# Reading an antibody interface on a FeoA-like domain

Our target is a ferrous iron transporter FeoA-like domain-containing protein from Bacillota.

Target sequence, numbered from its first residue: MDRKEITLDIAATQKEMTIIGVSGSQAQKTRMLQMGFTPGTRVRIIRRAPLADPLEIKVRGTRMVLRRDECRNIRVASAE

Starting antibody Fv, heavy chain (H:) and light chain (L:), each numbered sequentially along the chain shown: VH: QVQLVQSGGEVKKPGASVKVSCKASGYSSLLDTISWVRQAPGQGLEWMGWIYPFDRKTKYAQKVQGRVSMTIDTHTSTANMELRSLRSDDTAVYYCAKTVFIDDPNDLDKEEYVWGQGTTVTVSS VL: DVVMTQSPLSLPVTLGQPASISCRSSQSLVDIDGDSQLSWFQQRPGQSPRRLIYKASTRDSGVPDRFSGSGSGTDFTLKISRVEAEDVGVYYCMQDLVAPVTFGGGTKVEIK

Every structure and every verdict on binding in this talk is computed; none of it has been measured in the laboratory.

## CDR-H3 and CDR-H1, facing Pro50 and Val65

Trial 1 is H:Thr99Tyr, in CDR-H3, made on the starting design. If this mutation were made, binding of this binder to the target would probably be improved. H:Thr99 has no lasting contact with the target, whereas H:Tyr99 lies against the target's Pro50. An aromatic ring offers proline a broad nonpolar surface, which may be why the change suits this spot. Elsewhere, H:Leu31 reaches the target's Ala49 and H:Asp107 forms a salt bridge with its Arg44, while H:Asp103 comes near Glu56, a like charge. H:Thr99Tyr is carried forward, and this design becomes the current lead.

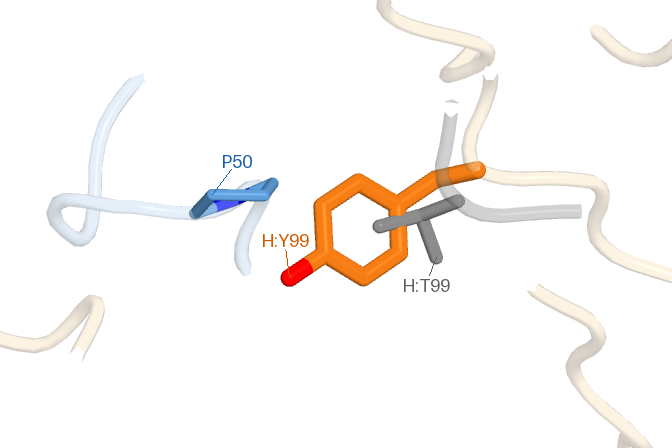
H:Thr99Tyr beside the target's Pro50, with the old side chain in gray, the new one in orange and the target residue in blue. Throughout, dashed lines are the polar contacts of just the one model drawn; only those that persist from model to model count as bonds in the text.

Trial 2 pairs H:Leu30Ile in CDR-H1 with H:Asp109Asn in CDR-H3. The variant is set against the current lead, and its predicted binding to the target is found to be indistinguishable. H:Leu30 touches the target's Arg63 and Val65; H:Ile30 keeps only Val65. H:Asp109 makes salt bridges with Arg47 and Arg63 but also sits near Glu56. Asparagine gives up the charge and merely grazes Gln14. Perhaps relief from the repulsion at Glu56 offsets the lost attraction, though the pair can't be separated. The current lead stays.

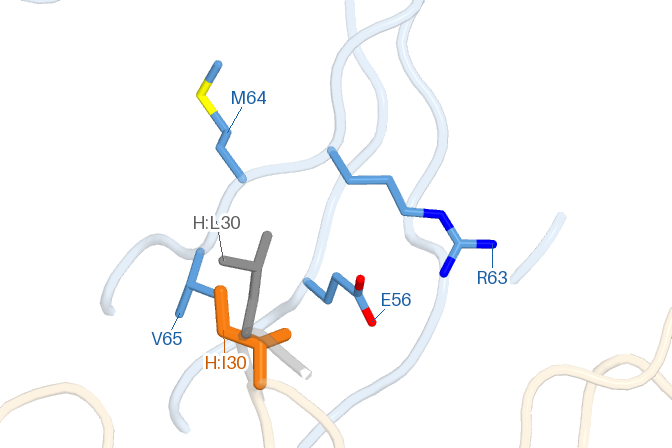
H:Leu30Ile, with the target's Glu56, Arg63, Met64 and Val65.

## CDR-L1, along Ile10 to Thr13

Trial 3 moves to the light chain with L:Asp33Ser. As a result of this mutation, predicted affinity toward the target is lost. L:Asp33 hydrogen-bonds to both the backbone and the side chain of the target's Thr13, and packs against that residue. L:Ser33 keeps the hydrogen bonds but not the packing. Serine is smaller and carries no charge, so it is probably a thinner substitute here. Away from the mutation, H:Asp107 also loses its salt bridges with Arg44, Lys58 and Arg63, so the damage may not be purely local. The mutation is dropped.

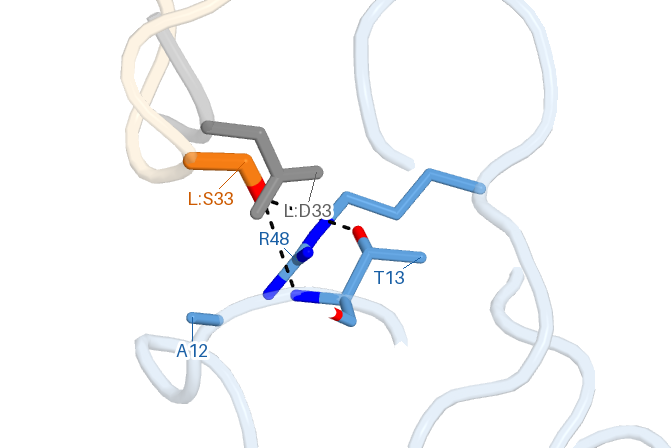
L:Asp33Ser, with the target's Ala12, Thr13 and Arg48.

Trial 4 combines L:Ile32Asn in CDR-L1 with L:Val101Phe in CDR-L3. If both were made, binding of this binder to the target would probably be badly compromised. In the current lead, L:Ile32 rests against the target's Ile10 and Arg48, while L:Val101 only brushes Leu51. Neither new side chain is placed with confidence in the model, so its contacts can't be read. Putting a polar asparagine where isoleucine met isoleucine is a plausible source of trouble, but the phenylalanine arrived at the same time and may share the blame. The current lead is unchanged.

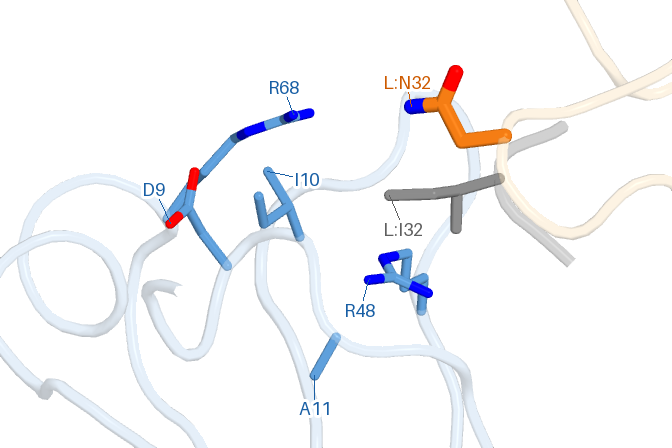
L:Ile32Asn, with the target's Asp9, Ile10, Ala11, Arg48 and Arg68.

## The heavy-chain loops, across Arg47, Pro54 and Val65

Trial 5 returns to CDR-H1 with H:Leu30Phe. The variant is set against the current lead, and its predicted binding to the target is found to be inferior. H:Leu30 touches Arg63 and Val65 on the target; H:Phe30 keeps Val65 alone. Yet H:Ile30 kept the same single partner in trial 2 without a predicted loss, so that contact can't be the whole story. The larger, rigid ring may simply be harder to accommodate. H:Asp107 also loses its salt bridges with Arg44 and Lys58, as it did in trial 2. The leucine stays.

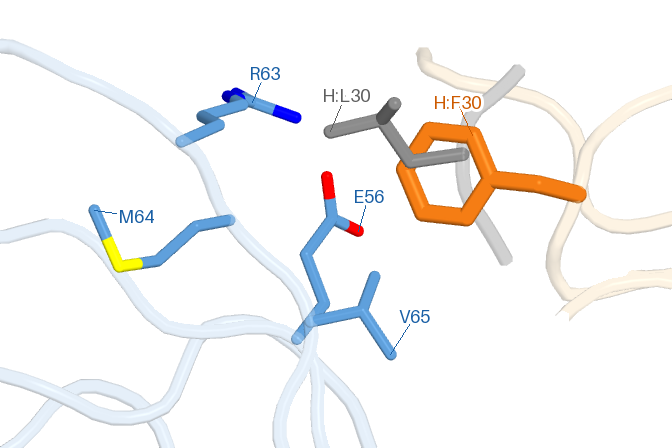
H:Leu30Phe, with the target's Glu56, Arg63, Met64 and Val65.

Trial 6 is H:Phe54His, in CDR-H2. As a result of this mutation, predicted affinity toward the target is neither gained nor lost. That is surprising on the contacts alone. H:Phe54 lies on the target's Val65, and H:His54 holds no lasting contact at all. H:Trp50 drops away from Pro50 as well, and H:Asp107 loses its salt bridge with Arg44. H:Asp103 does move away from Glu56, but nothing here clearly explains why the prediction holds level. The current lead keeps its phenylalanine.

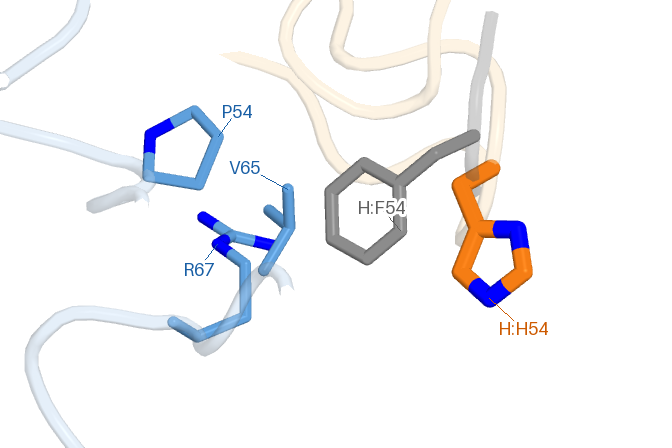
H:Phe54His, with the target's Pro54, Val65 and Arg67.

Trial 7 is H:Phe101Tyr, in CDR-H3. If this mutation were made, binding of this binder to the target would probably be untouched. Both side chains lie against the target's Arg47. Tyrosine keeps the aromatic ring, and its added hydroxyl finds no new partner, which fits a level result. The current lead goes on with H:Phe101.

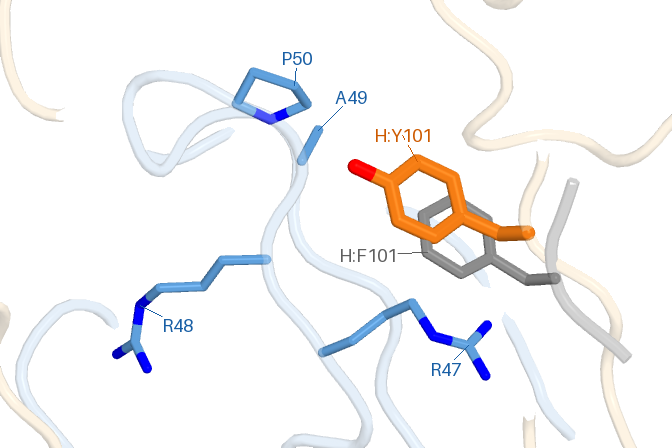
H:Phe101Tyr, with the target's Arg47, Arg48, Ala49 and Pro50.

Trial 8 is H:Leu30Met, back in CDR-H1. The variant is set against the current lead, and its predicted binding to the target is found to be indistinguishable. H:Leu30 meets Arg63 and Val65, but the flexible H:Met30 settles on neither. H:Asp109 also loses its salt bridge with Arg47. In partial exchange, the backbone of H:Asp107 hydrogen-bonds to the target's Gln14. That gain may compensate, though the contacts don't settle the matter. The mutation isn't kept.

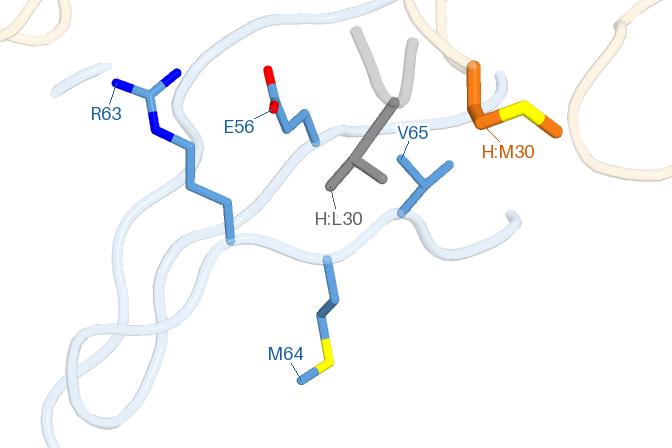
H:Leu30Met, with the target's Glu56, Arg63, Met64 and Val65.

## Acidic side chains and the target's basic surface

Trial 9 joins H:Asp107Tyr in CDR-H3 to L:Asp33Tyr in CDR-L1. As a result of the pair, predicted affinity toward the target is lost, and heavily. Before the change, H:Asp107 makes salt bridges with the target's Arg44, Lys58 and Arg63, while L:Asp33 holds Thr13 through hydrogen bonds and packing. Afterwards neither tyrosine is confidently placed. Removing two negative charges from a binder that faces so many basic residues is a likely part of the cost. How it divides between the chains can't be told. Both aspartates remain.

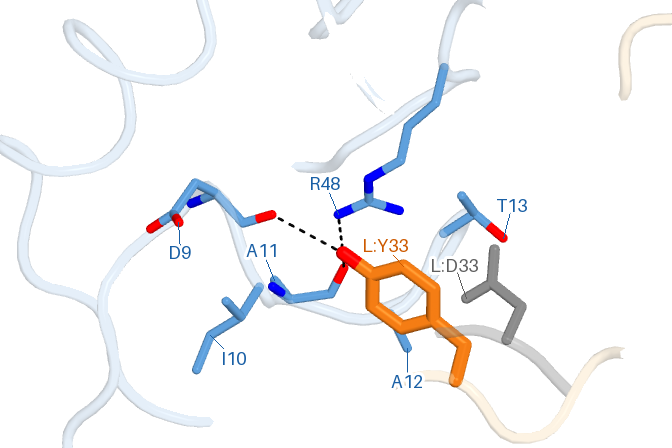
L:Asp33Tyr, with the target's Asp9, Ile10, Ala11, Ala12, Thr13 and Arg48.

Trial 10 combines H:Tyr52Phe in CDR-H2 with H:Asp109Gly in CDR-H3. If both were made, binding of this binder to the target would probably be untouched. H:Tyr52 touches the target's Pro54; H:Phe52 keeps that and adds Val65. H:Asp109 gives up its salt bridges with Arg47 and Arg63 and its proximity to Glu56, leaving a glycine that only skims Arg47. H:Leu31, H:Trp50 and H:Phe54 each lose a contact too. The extra nonpolar contact of phenylalanine may balance some of this. The current lead stands.

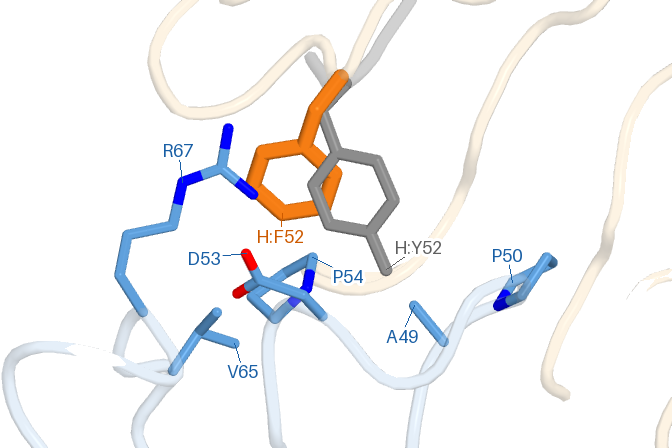
H:Tyr52Phe, with the target's Ala49, Pro50, Asp53, Pro54, Val65 and Arg67.

## CDR-L3 and CDR-L1, from Pro50 to Arg48

Trial 11 pairs H:Leu108Asp in CDR-H3 with L:Asp96Leu in CDR-L3. The variant is set against the current lead, and its predicted binding to the target is found to be superior. At H:108, neither leucine nor aspartate has a lasting contact. At L:96, aspartate's backbone hydrogen-bonds to the backbone of the target's Leu51, while the new leucine lies on Pro50. Nonpolar against nonpolar is a reasonable explanation, but H:Leu108Asp came along and can't be ruled out as a contributor. The gain comes even though H:Asp107 loses its salt bridges with Arg44 and Lys58. Both mutations are carried forward, giving a new current lead.

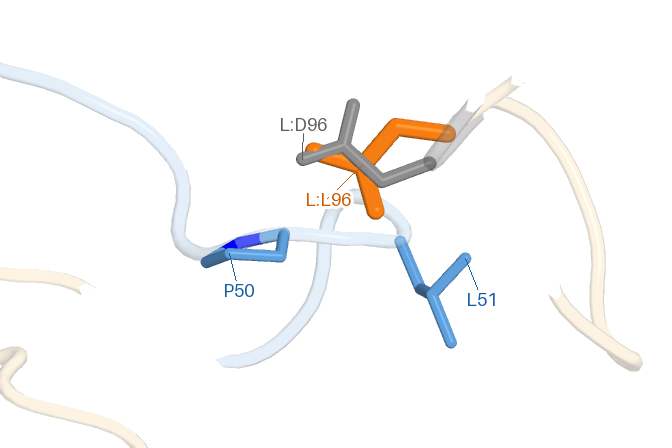
L:Asp96Leu, with the target's Pro50 and Leu51.

Trial 12 makes H:Leu30Tyr in CDR-H1 and L:Asp33Tyr in CDR-L1. As a result of the pair, predicted affinity toward the target is lost. In this lead H:Leu30 touches Glu56 and Val65, and H:Tyr30 only skims Val65. L:Asp33 now has a salt bridge with the target's Arg48 as well as its hold on Thr13. L:Tyr33 leaves Thr13, hydrogen-bonds to the backbone of Asp9 and to Arg48, and packs against Ile10 and Arg48. Those are real new contacts, but a neutral ring can't replace the lost charge pairing, which may be what tells. The mutations came together, so neither is blamed alone. The current lead holds.

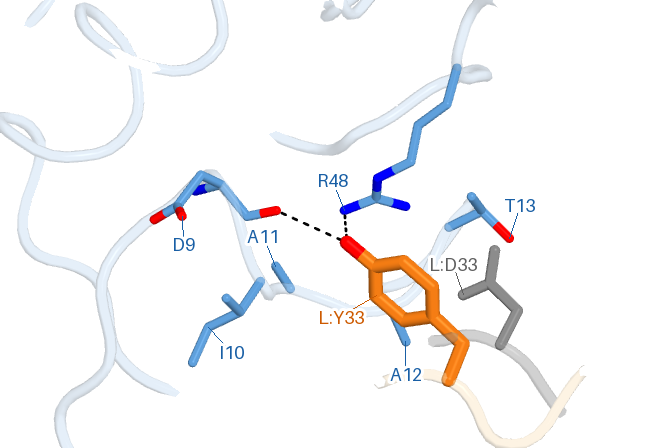
L:Asp33Tyr, with the target's Asp9, Ile10, Ala11, Ala12, Thr13 and Arg48.

## CDR-H1 and CDR-H2, around Pro50, Asp53 and Val65

Trial 13 brings in bulk with H:Thr33Trp in CDR-H1 and L:Val98Trp in CDR-L3. If both were made, binding of this binder to the target would probably be badly compromised. H:Trp33 does gain a firm contact with Pro50, which threonine only skimmed, while L:Trp98 does no more at Leu51 than valine did. Meanwhile H:Leu30 leaves Val65, H:Leu31 leaves Arg48, and H:Asp103 loses its salt bridge with Arg47. Two large side chains may be displacing neighbors that mattered more. The mutations are set aside.

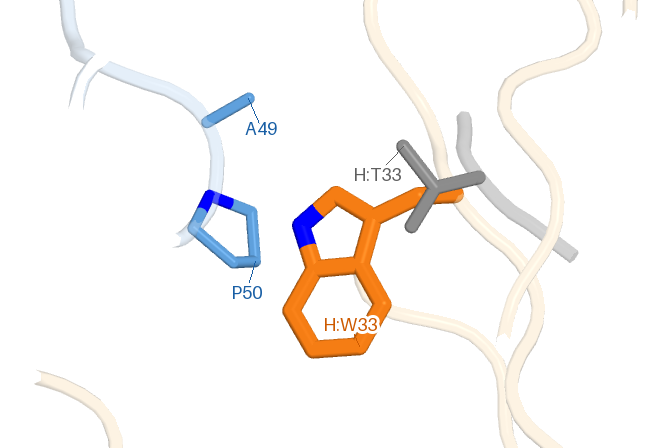
H:Thr33Trp, with the target's Ala49 and Pro50.

Trial 14 puts two mutations into CDR-H2, H:Tyr52Gln and H:Phe54Trp. The variant is set against the current lead, and its predicted binding to the target is found to be far inferior. H:Tyr52 hydrogen-bonds to the backbone of Pro50 and touches Pro54; H:Gln52 hydrogen-bonds to the backbone of Asp53 instead. H:Phe54 sits on Pro54 and Val65, whereas H:Trp54 shifts to Val65 and Arg67. H:Leu31 loses Arg48 and Ala49. Tryptophan's extra size may be the disturbance, but this trial can't separate it from the glutamine. The current lead remains.

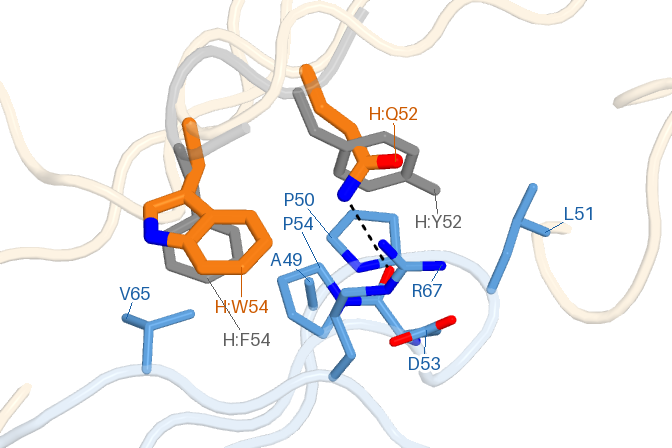
H:Tyr52Gln/H:Phe54Trp, with the target's Ala49, Pro50, Leu51, Asp53, Pro54, Val65 and Arg67.

Trial 15 makes two conservative mutations, H:Tyr99Phe in CDR-H3 and L:Asp33Glu in CDR-L1. As a result, predicted affinity toward the target is neither gained nor lost. H:Phe99 stays on Pro50, as tyrosine did. L:Glu33 keeps the hydrogen bonds and packing at Thr13 and the salt bridge with Arg48. The ring survives at one site and the negative charge at the other, which probably accounts for the level result. The current lead keeps H:Tyr99 and L:Asp33.

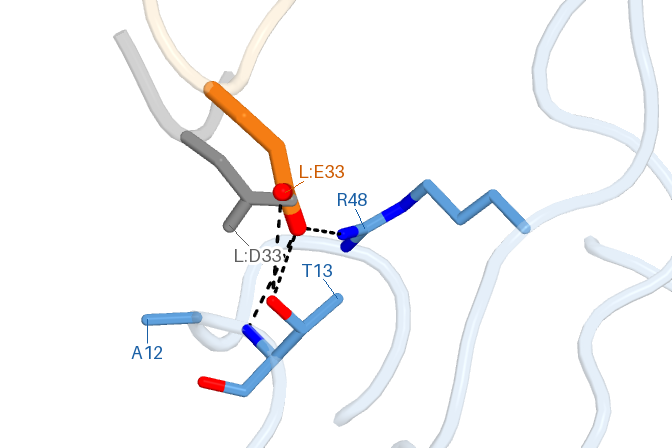
L:Asp33Glu, with the target's Ala12, Thr13 and Arg48.

Trial 16 joins H:Leu30Val in CDR-H1 to H:Tyr52Gln in CDR-H2. If both were made, binding of this binder to the target would probably be improved. H:Val30 keeps Val65 and lets go of Glu56. H:Gln52 trades tyrosine's contacts at Pro50 and Pro54 for hydrogen bonds to the backbone of Asp53 and to Arg67. A polar side chain plausibly suits that charged pair, though the valine may contribute. H:Trp50 also regains Leu51, while H:Leu31 loses Arg48. Both mutations are carried forward, and this is the new current lead.

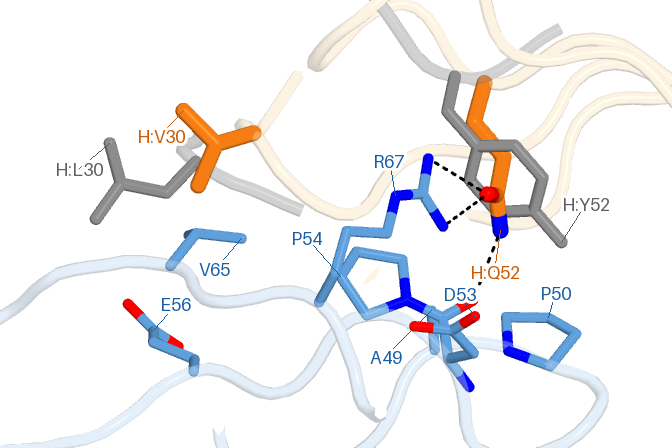
H:Tyr52Gln/H:Leu30Val, with the target's Ala49, Pro50, Asp53, Pro54, Glu56, Val65 and Arg67.

Trial 17 stays in CDR-H2 with H:Trp50Ile and H:Phe54Asp. The variant is set against the current lead, and its predicted binding to the target is found to be inferior. H:Trp50 covers Pro50 and Leu51, which H:Ile50 only grazes. H:Phe54 covers Pro54 and Val65, and H:Asp54 does little more than skim Val65. H:Gln52 picks up Pro54, but the likeliest reading is that too much nonpolar surface has gone. The share owed to each mutation is unknown. Neither is kept.

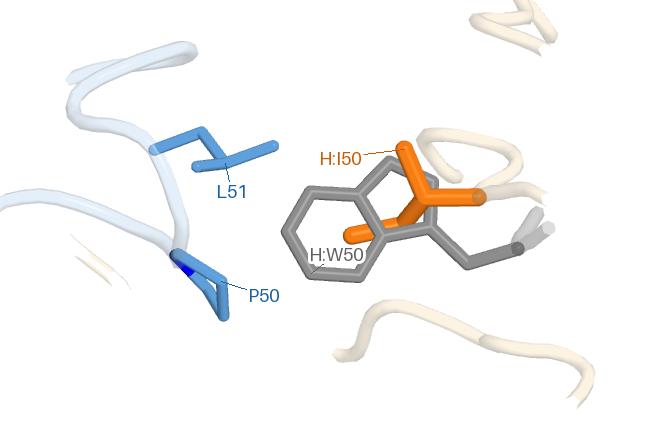
H:Trp50Ile, with the target's Pro50 and Leu51.

Trial 18 tests H:Val30Gly in CDR-H1 with H:Gln52Tyr in CDR-H2. As a result of the pair, predicted affinity toward the target is lost. H:Gly30 has no side chain to rest on Val65 and only skims it. H:Tyr52 packs against Pro54 and Arg67 but forfeits glutamine's hydrogen bonds to the Asp53 backbone and to Arg67. Losing both footholds together is a plausible cause, even though H:Asp109 gains a salt bridge with Arg63. The current lead is retained.

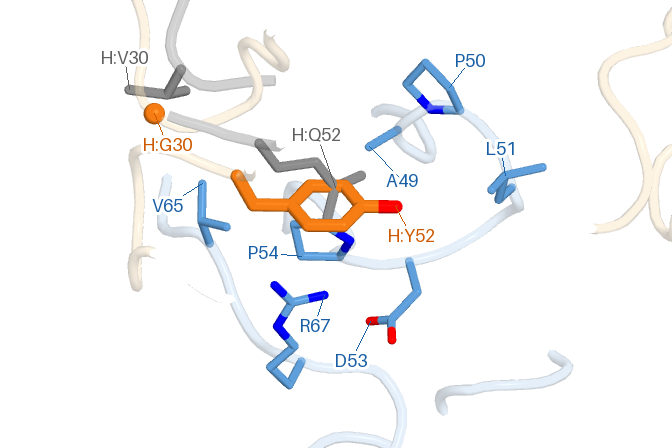
H:Gln52Tyr/H:Val30Gly, with the target's Ala49, Pro50, Leu51, Asp53, Pro54, Val65 and Arg67.

## The assembled interface

The overall best is the design from trial 16. It carries H:Thr99Tyr, H:Leu108Asp, L:Asp96Leu, H:Leu30Val and H:Tyr52Gln, and is predicted to bind far better than the starting design. Confidence in its modelled interface is moderate, and whether it truly binds is unknown.

Final antibody Fv, heavy and light chains: VH: QVQLVQSGGEVKKPGASVKVSCKASGYSSVLDTISWVRQAPGQGLEWMGWIQPFDRKTKYAQKVQGRVSMTIDTHTSTANMELRSLRSDDTAVYYCAKYVFIDDPNDDDKEEYVWGQGTTVTVSS VL: DVVMTQSPLSLPVTLGQPASISCRSSQSLVDIDGDSQLSWFQQRPGQSPRRLIYKASTRDSGVPDRFSGSGSGTDFTLKISRVEAEDVGVYYCMQLLVAPVTFGGGTKVEIK

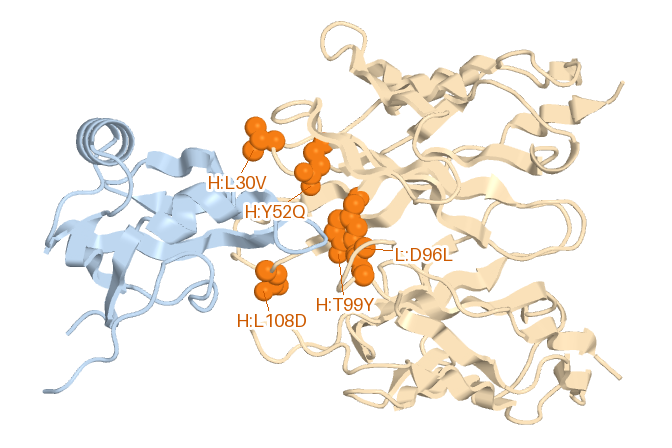
The whole final complex, with the target in pale blue, the binder in pale orange and the side chains that differ from the start as orange spheres.

## What this target wants from a binder

The predictions favor nonpolar cover over the target's Pro50 and Leu51. An aromatic residue at H:99 is the clearest case, since tyrosine helped on its own and phenylalanine matched it in a pair. H:Trp50 and L:Leu96 appear to serve the same patch, though the evidence for each comes from paired mutations.

At L:33 they favor a negative charge, beside Thr13 and Arg48. Glutamate holds level in a pair, serine alone loses, and tyrosine appears only in losing pairs. L:Ile32, against Ile10, looks best left nonpolar, again with a paired mutation clouding the case.

At H:30, facing Val65, a modest aliphatic side chain seems right. Isoleucine and methionine hold level, and valine belongs to a winning pair. Phenylalanine loses alone, while tyrosine and glycine sit in losing pairs.

At H:52, glutamine can reach Asp53 and Arg67, but its company matters: it wins beside H:Val30 and loses badly beside H:Trp54. At H:54, histidine is tolerated, so phenylalanine's contact isn't strictly required, but tryptophan and aspartate both appear in losing pairs.

Finally, acidic side chains in CDR-H3 suit the basic surface unevenly. H:Asp109 can be neutralized in pairs without predicted loss, whereas replacing H:Asp107 along with L:Asp33 is costly. The predictions advise against adding tryptophan just to fill space, and against counting a new contact as a gain before checking what its neighbors have lost.